The target was the endoribonuclease YbeY from Alphaproteobacteria: MPSADFKITYEIAIDSSVWKKHLPDSEKIIARALQEIAENCKLNGEVSILLTNDAKIRQLNNDFRGKDKPTNVLSFPQHSSSTPHLIGGDMGGLGDIALALETLQREAAEQEKTLPAHFTHLFVHGVLHLLGYDHEDDDEQEDMENKEVEILHKLGVGNPYI

The starting design was a 68-residue minibinder: RRLREKRIKAPGGLFFYANDADDDDEDAIDPADAGATPAERRARFLAMPQALRRLRREALRENGSVRQ

Here is the predicted structure of the unmutated complex.
Amino acid sequence: MPSADFKITYEIAIDSSVWKKHLPDSEKIIARALQEIAENCKLNGEVSILLTNDAKIRQLNNDFRGKDKPTNVLSFPQHSSSTPHLIGGDMGGLGDIALALETLQREAAEQEKTLPAHFTHLFVHGVLHLLGYDHEDDDEQEDMENKEVEILHKLGVGNPYI
Amino acid sequence: RRLREKRIKAPGGLFFYANDADDDDEDAIDPADAGATPAERRARFLAMPQALRRLRREALRENGSVRQ
């Protein structure tokens, strides 16, 4: 089978200069993670990324879900009726991801992880959701976590589930 | 160590993922959906990513973007 170049293109919007202060490598991490995922899943696509703060992600949760609290990642798959990682090839837009800086900082501290490692894990996790991975039952969760660990290893990030 | 977010579903096969807290998250329905019709729930669900995209556009205008 001929090998094709696999690539996930992206556009990063950064809501605050504080992101670059605390995670100057965020753009490099995103690029490396998306390339590894594209090769691993043998697909092409596009992801829209917002690096934001607790205040804005909390506002979204409150306005649309009635939950007045932040969250670490919001992932909005464009392919809700299909499973891109099983289909492969040219998928077009994969969806939107938003990450909240302060929540990621708190979680990294609580889990004794560096911010870059925690960010990489949550970003990969969010992209896998856009590709149709899920964790509704134990088998799905194990499959998704195993895929995450495989990808993270290639990115130099240790297994976050041990 | 396991992540605790869940799939938030709407009528018509739409969904997104959010972390809904660790301890008492056995609720199947978000508070905003209590008493809502399927059409109202779907409309609210569709509005959320639109609001996210508006925030993205604002950030792009104020701070620039990275594209590749």
């Amino acid at each position: 089978m001929p090998s094709a170049d696999f690539k996930i293109t992206y556009e990063i919007a950064i809501d605050s200069s504080v992101w670059k202060k605390h995670l100057p490598d965020s753009e490099k991490i995103i690029a490396r993670a998306l390339q590894e995922i594209a090769e691993n899943c043998k697909l092409n696509g596009e992801v829209s990324i917002l690096l934001t703060n607790d205040a804005k992600i909390r506002q979204l949760n409150n306005d649309f879900r009635g939950k007045d609290k932040p969250t670490n990642v919001l992932s909005f798959p464009q392919h809700s009726s299909s499973t891109p990682h099983l289909i492969g090839g040219d998928m077009g837009g994969l969806g939107d991801i938003a990450l909240a800086l302060e929540t990621l900082q708190r979680e990294a501290a609580e889990q004794e992880k560096t911010l870059p490692a925690h960010f990489t894990h949550l970003f990969v996790h969010g992209v896998l959701h856009l590709l149709g991975y899920d964790h509704e039952d134990d088998d799905e969760q194990e499959d998704m976590e195993n895929k995450e660990v495989e990808i993270l290893h290639k990115l130099g990030v240790g297994n976050p589930y041990i | 160590r396991r992540l605790r977010e869940k799939r938030i579903k709407a009528p018509g096969g739409l969904f997104f993922y959010a972390n809904d807290a660790d301890d008492d998250d056995e609720d199947a329905i978000d508070p905003a959906d209590a008493g809502a019709t399927p059409a109202e729930r779907r409309a609210r669900f569709l509005a959320m990513p639109q609001a996210l995209r508006r925030l993205r556009r604002e950030a792009l205008r104020e701070n620039g973007s990275v594209r590749q």

The site was broad. On the target, Leu60, Phe64, Leu74 and Phe76 formed a hydrophobic patch beside Arg65 and Lys67. Strand edges around Ile12 and Ser75 offered backbone hydrogen bonds, and His125, His129 and His135 clustered near several acidic residues. Every structure and every effect on binding described here was computed, and none was measured. Substitutions are always in the binder, and the residues they touch are the target's.

We began with N19H + F45Y. Asn19 had a backbone hydrogen bond to Thr71, while Phe45 had no lasting contact. Computed binding went up, making this the current lead. His19 kept that bond and added packing and a hydrogen bond to Asn72, a plausible source of the gain, though it was not separated from Tyr45.

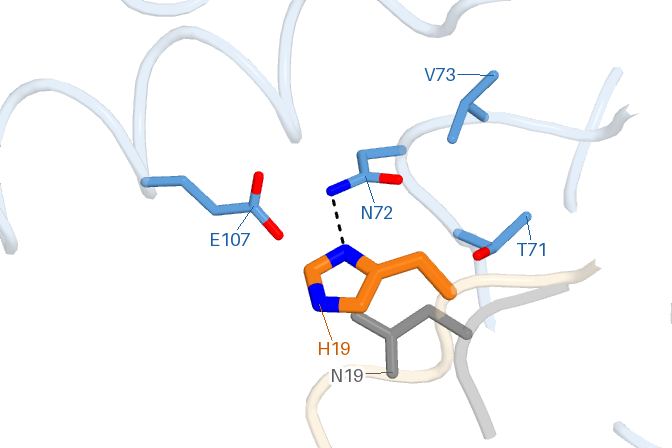
N19H near the target's Thr71, Asn72 and Val73, with the old side chain gray, the new one orange and target residues blue. Only one of the repeated predictions is pictured each time, with dashes for its possible hydrogen bonds; the discussion ignores those that don't recur across predictions.

Next came E5S + F15V + A21P. Glu5 hydrogen-bonded to the three histidines, Phe15 lay against Pro77 and Ser80, and Ala21 grazed Glu107. Predicted binding held level, so the lead stayed. Ser5 still reached the histidines, Val15 lost Pro77, and Pro21 met Thr103 and Glu107, so gains and losses may have cancelled.

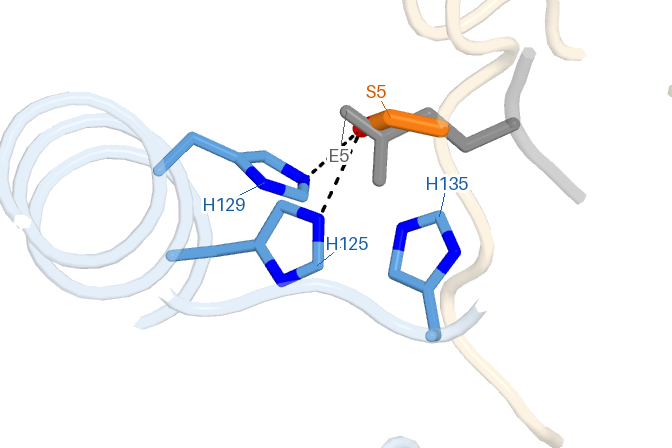
E5S beside the target's His125, His129 and His135.

E5S + K9P changed that same glutamate along with Lys9, which formed a salt bridge with Glu136. Again computed binding hardly moved, and neither was kept. Pro9 made no lasting contact, suggesting that the bridge was dispensable.

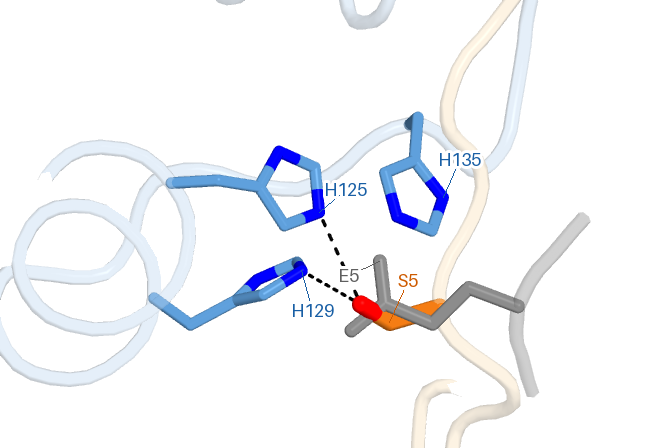
E5S with the target's His125, His129 and His135.

In E26P + P49A, Glu26 had no regular partner and Pro49 rested on Phe76. This variant was a better predicted binder and became the current lead. Ala49 still touched Phe76, and the binder's Tyr45 now joined it. Removing a helical proline may have settled the helix, or Pro26, still without a partner, may have stiffened its loop.

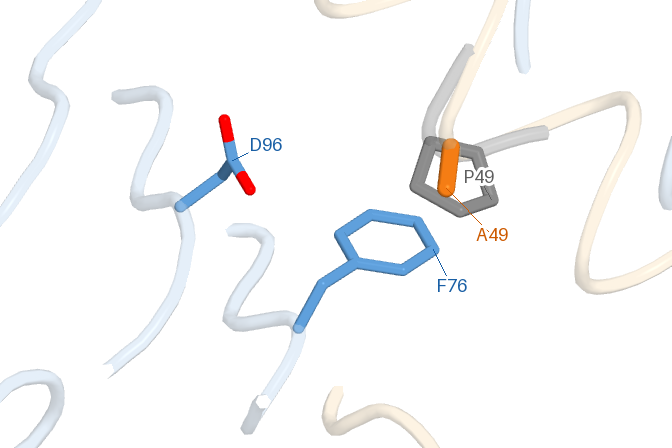
P49A near the target's Phe76 and Asp96.

H19N + Y45F + M48F undid the earliest substitutions and enlarged Met48. His19 engaged Asn72 and Val73, Tyr45 touched Phe76, and Met48 sat among Leu60, Phe64, Arg65, Leu74 and Phe76. No change in binding was expected, and the lead stood. Phe48 met all the same neighbors, so the patch apparently had room for a ring.

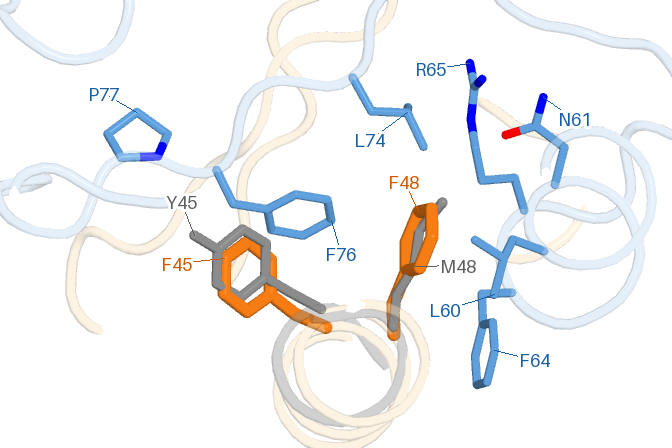
M48F and Y45F by the target's Leu60, Phe64, Arg65, Leu74 and Phe76.

We then tried F16Y + H19K + A49V. Phe16 lay against Arg65, Leu74 and Phe76, His19 paired with the strand at Asn72, and Ala49 touched Phe76. Computed binding stayed about even, and nothing was adopted. Tyr16 and Val49 preserved the packing, and Lys19 kept a backbone bond to Asn72, which probably explains the tolerance.

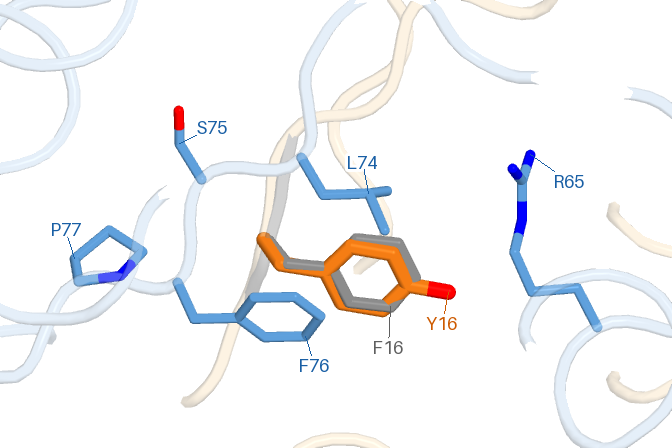
F16Y near the target's Arg65, Leu74 and Phe76.

With L3K + R53H + N63D, three separate contacts were involved: Leu3 against His121, Leu122 and His125, Arg53 salt-bridged to Asp96, and Asn63 hydrogen-bonded to the Ile14 backbone. The combination was expected to hurt and was dropped. Lys3 left its niche, and the neighboring binder Arg2 lost Gln141 and Glu145. His53 made only a hydrogen bond, and Asp63 just brushed Ile14. A charge probably suited Leu3's niche poorly, but any of these losses could have contributed.

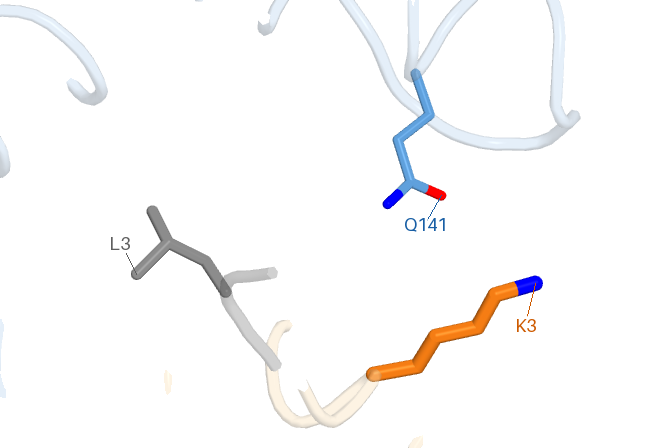
L3K near the target's Gln141, with the old binder laid onto the new pose.

In D30R + A47M + V66L, Asp30 had been salt-bridged to Arg65, Ala47 touched Phe64, and Val66 contacted Ile12 and Glu27. Computed binding fell sharply, so the lead remained. Met47 and Leu66 kept their partners, but Arg30 put positive charge against Arg65, and the binder's His19 lost its strand pairing. Repulsion was a likely culprit.

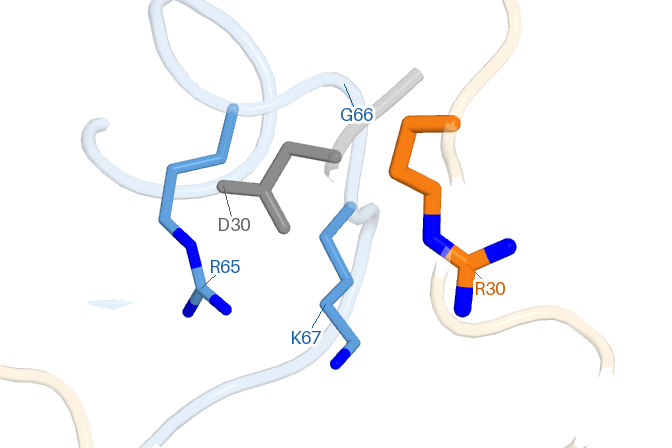
D30R beside the target's Arg65, Gly66 and Lys67.

D20T + A32L + R44F followed. Asp20 bridged Arg65 and Lys67 and hydrogen-bonded to Thr71, Ala32 shared a backbone bond with Arg65, and Arg44 leaned on Phe64. The variant was a far poorer predicted binder and was discarded. Thr20 held nothing, Leu32 exchanged Arg65 for Phe64, and Phe44 hardly reached Phe64. The grip on the target's basic loop seemed to have come apart.

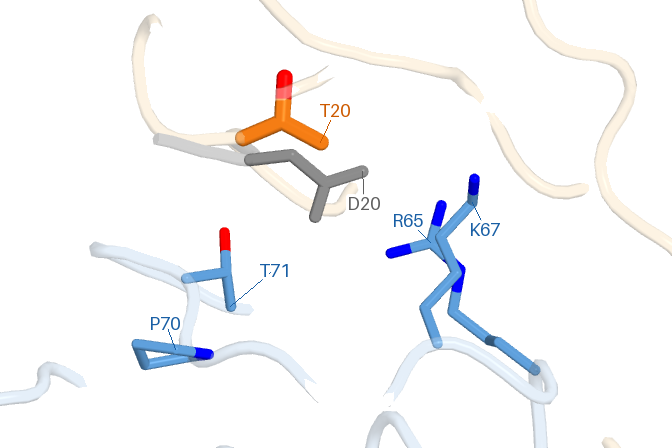
D20T near the target's Arg65, Lys67 and Thr71.

For E5S + R42L + L60I, Glu5 was still at the histidines, Arg42 had no stable contact, and the binder's Leu60 touched Glu11 and Ala13. These substitutions were expected to help, and all entered the current lead. Ser5 bonded to His125 and His129, and Leu42 stayed unengaged. Ile60 kept only Ala13, while the binder's Ser65 gained a hydrogen bond to Glu11. Since earlier E5S variants were neutral, the other two substitutions may have mattered more.

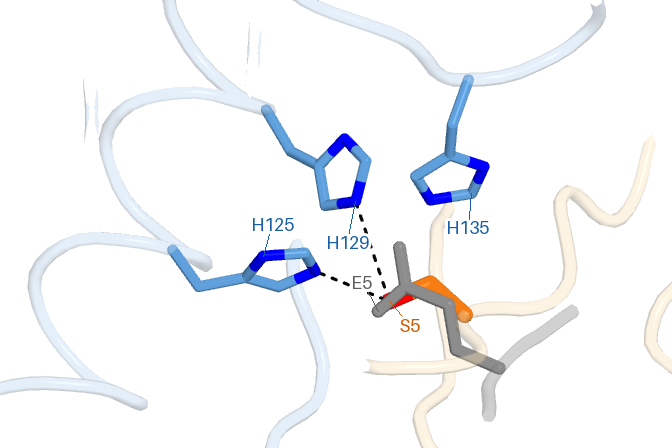
E5S at the target's His125, His129 and His135.

F15I + M48K + R53L altered Phe15 on Pro77 and Ser80, Met48 in the hydrophobic patch, and Arg53 at Asp96. Computed binding dropped steeply, and the variant was rejected. It could not be placed on the target with confidence, so its contacts were unknown. Burying lysine's charge where methionine and phenylalanine had fitted was the likeliest problem.

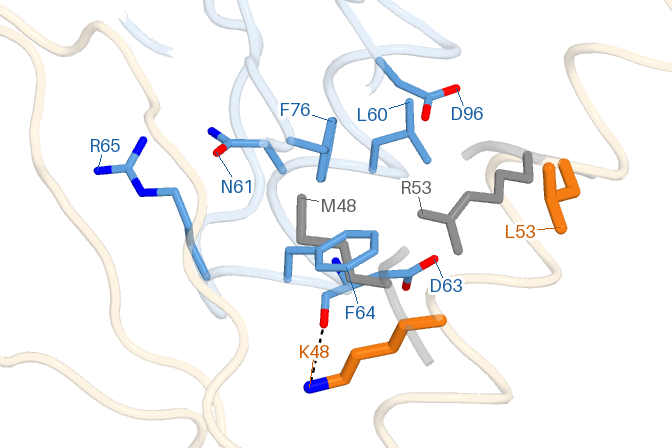
M48K and R53L with the target's Leu60, Phe64, Phe76 and Asp96.

In F15V + A21P + D24E, Phe15 still lay on Pro77 and Ser80, Ala21 now had a backbone bond to Pro70, and Asp24 lacked a steady partner. Computed binding rose, giving a new current lead. Val15 bonded to Ser80 through its backbone, Pro21 packed against Thr103 and Glu107, and Glu24 remained free. The first two had appeared in a neutral variant, so Glu24 or the changed background may have mattered; the contacts did not settle it.

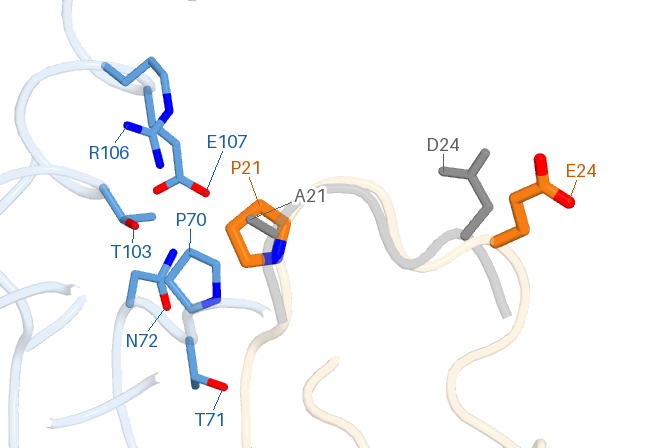
A21P and D24E near the target's Pro70, Thr103 and Glu107.

Then came R7H + A47M + A49S. Arg7 formed salt bridges with Asp134 and Glu136, while Ala47 and Ala49 touched Phe64 and Phe76, respectively. This was a poorer predicted binder and was set aside. Met47 and Ser49 retained their contacts, but His7 replaced both bridges with one hydrogen bond to Asp134. A mostly neutral histidine probably served that acidic pair less well.

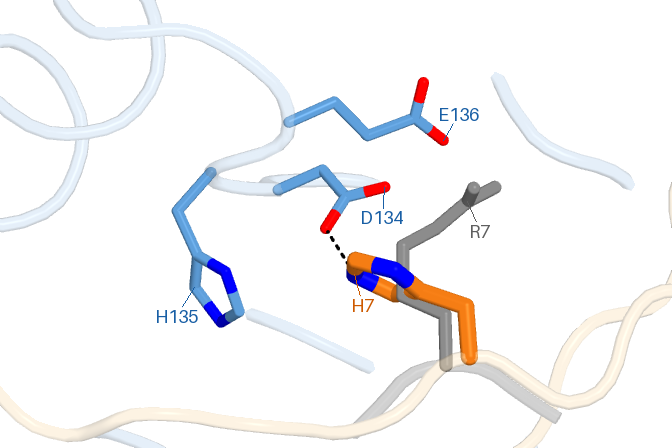
R7H beside the target's Asp134, His135 and Glu136.

F16M + P31D changed Phe16, on Arg65, Leu74 and Phe76, and Pro31, on Gly66 and Lys67. Computed binding went down, leaving the lead in place. Met16 reached only Phe76, and Asp31 scarcely touched the basic loop. Since tyrosine had preserved the packing at 16, that space seemed to favor a flat ring.

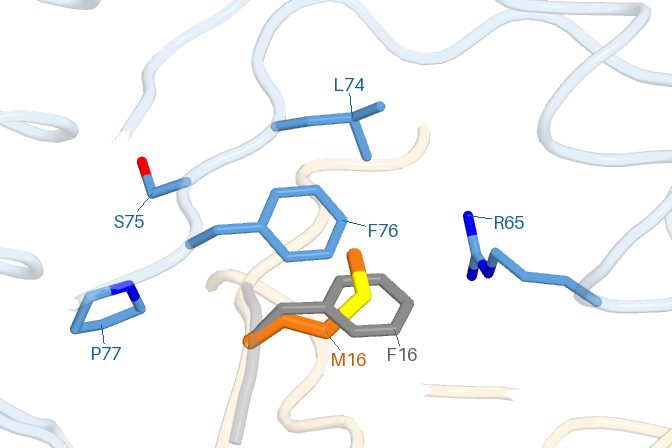
F16M near the target's Arg65, Leu74 and Phe76.

D20Y + R67N replaced Asp20, paired with Arg65 and Lys67, and the binder's Arg67, paired with Glu11. The pair was expected to hurt and was not kept. Tyr20 turned up at Gln111, and Asn67 merely packed against Glu11. The new contact apparently could not repay three lost salt bridges.

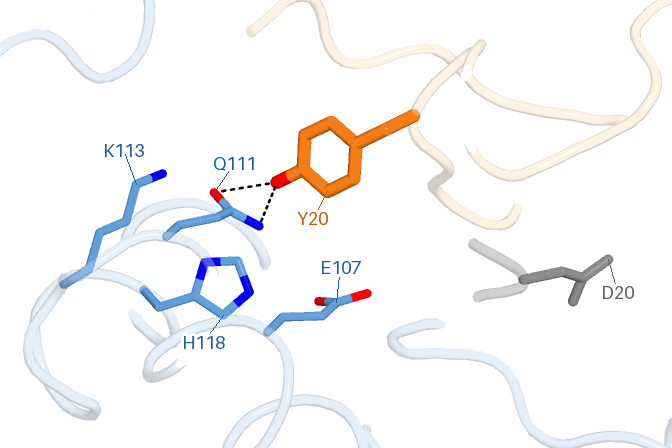
D20Y near the target's Glu107 and Gln111, with the old binder laid onto the new pose.

In P21N + M48Y + Q68L, Pro21 touched Thr103 and Glu107, Met48 filled the hydrophobic patch, and Gln68 paired with Tyr10. Predicted binding was essentially unchanged, as was the lead. Asn21 hydrogen-bonded to Glu107, Tyr48 kept its packing and added a bond to Asn61, and Leu68 retained the backbone pairing. Each seemed an adequate stand-in.

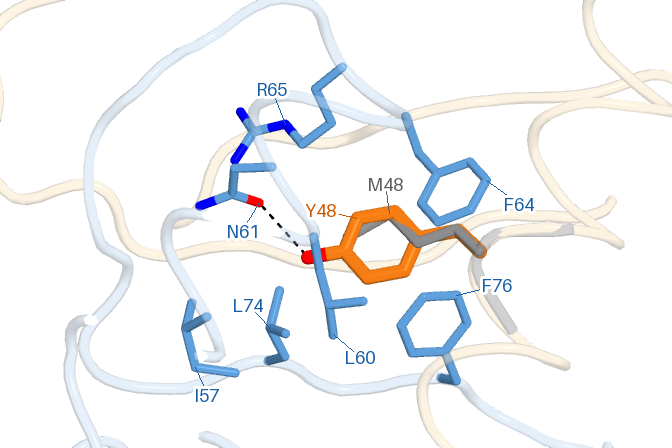
M48Y among the target's Leu60, Asn61, Phe64, Leu74 and Phe76.

R2I + L14Q + A49P involved Arg2, which touched Gln141 and salt-bridged Glu145, Leu14, which grazed Ser80, and Ala49 on Phe76. Computed binding went down a long way, and the lead was retained. Ile2 lost the bridge, and Gln14 remained marginal. Pro49 still touched Phe76, but the binder's Tyr45 no longer did, reversing what had followed P49A. Both the missing charge and the helical proline were plausible causes.

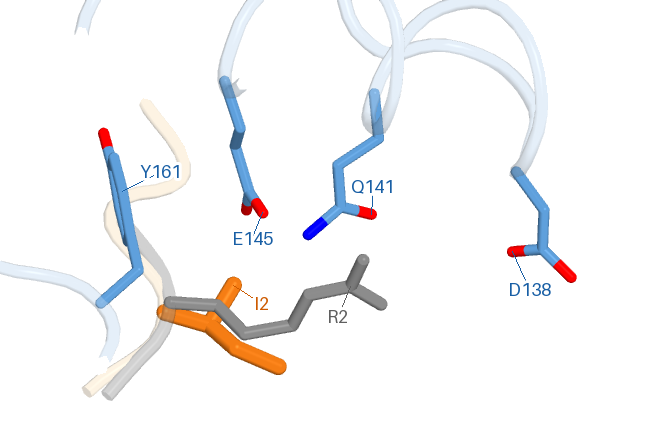
R2I near the target's Gln141, Glu145 and Tyr161.

The best design overall carried E5S + F15V + N19H + A21P + D24E + E26P + R42L + F45Y + P49A + L60I. It was a far better predicted binder than the start, with a confidently modelled interface.

Its sequence was: RRLRSKRIKAPGGLVFYAHDPDDEDPDAIDPADAGATPAERLARYLAMAQALRRLRREAIRENGSVRQ

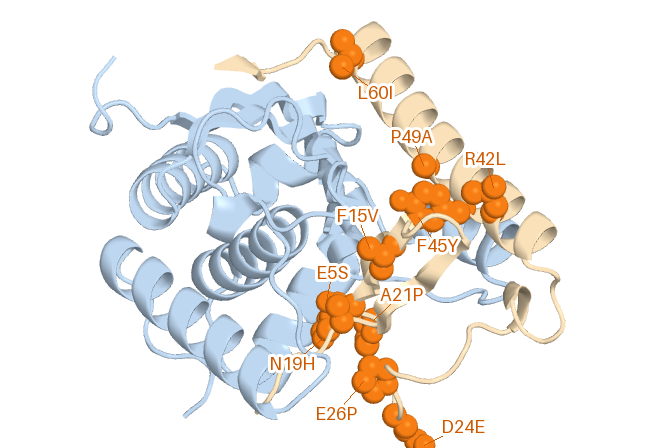
The whole final complex, with the target pale blue, the binder pale orange and side chains differing from the start as orange spheres.

So what did this target want? Because substitutions came in groups, each preference is an inference. On the hydrophobic patch, the predictions favored an aromatic at binder position 16, methionine or an aromatic at 48, and alanine or valine at 49. They favored aspartates at 20 and 30 facing the target's Arg65 and Lys67, and arginines at 2, 7 and 67 facing its acidic residues. Leucine suited position 3, while either serine or glutamate served the histidines from position 5. The binder's Tyr17, His19, Val66 and Gln68 supplied backbone pairing with the target's strands, and its Arg56, never varied, held Glu11. The predictions argued against lysine at 3 or 48, positive charge at 30, proline at 49, and trading those salt bridges for uncharged side chains.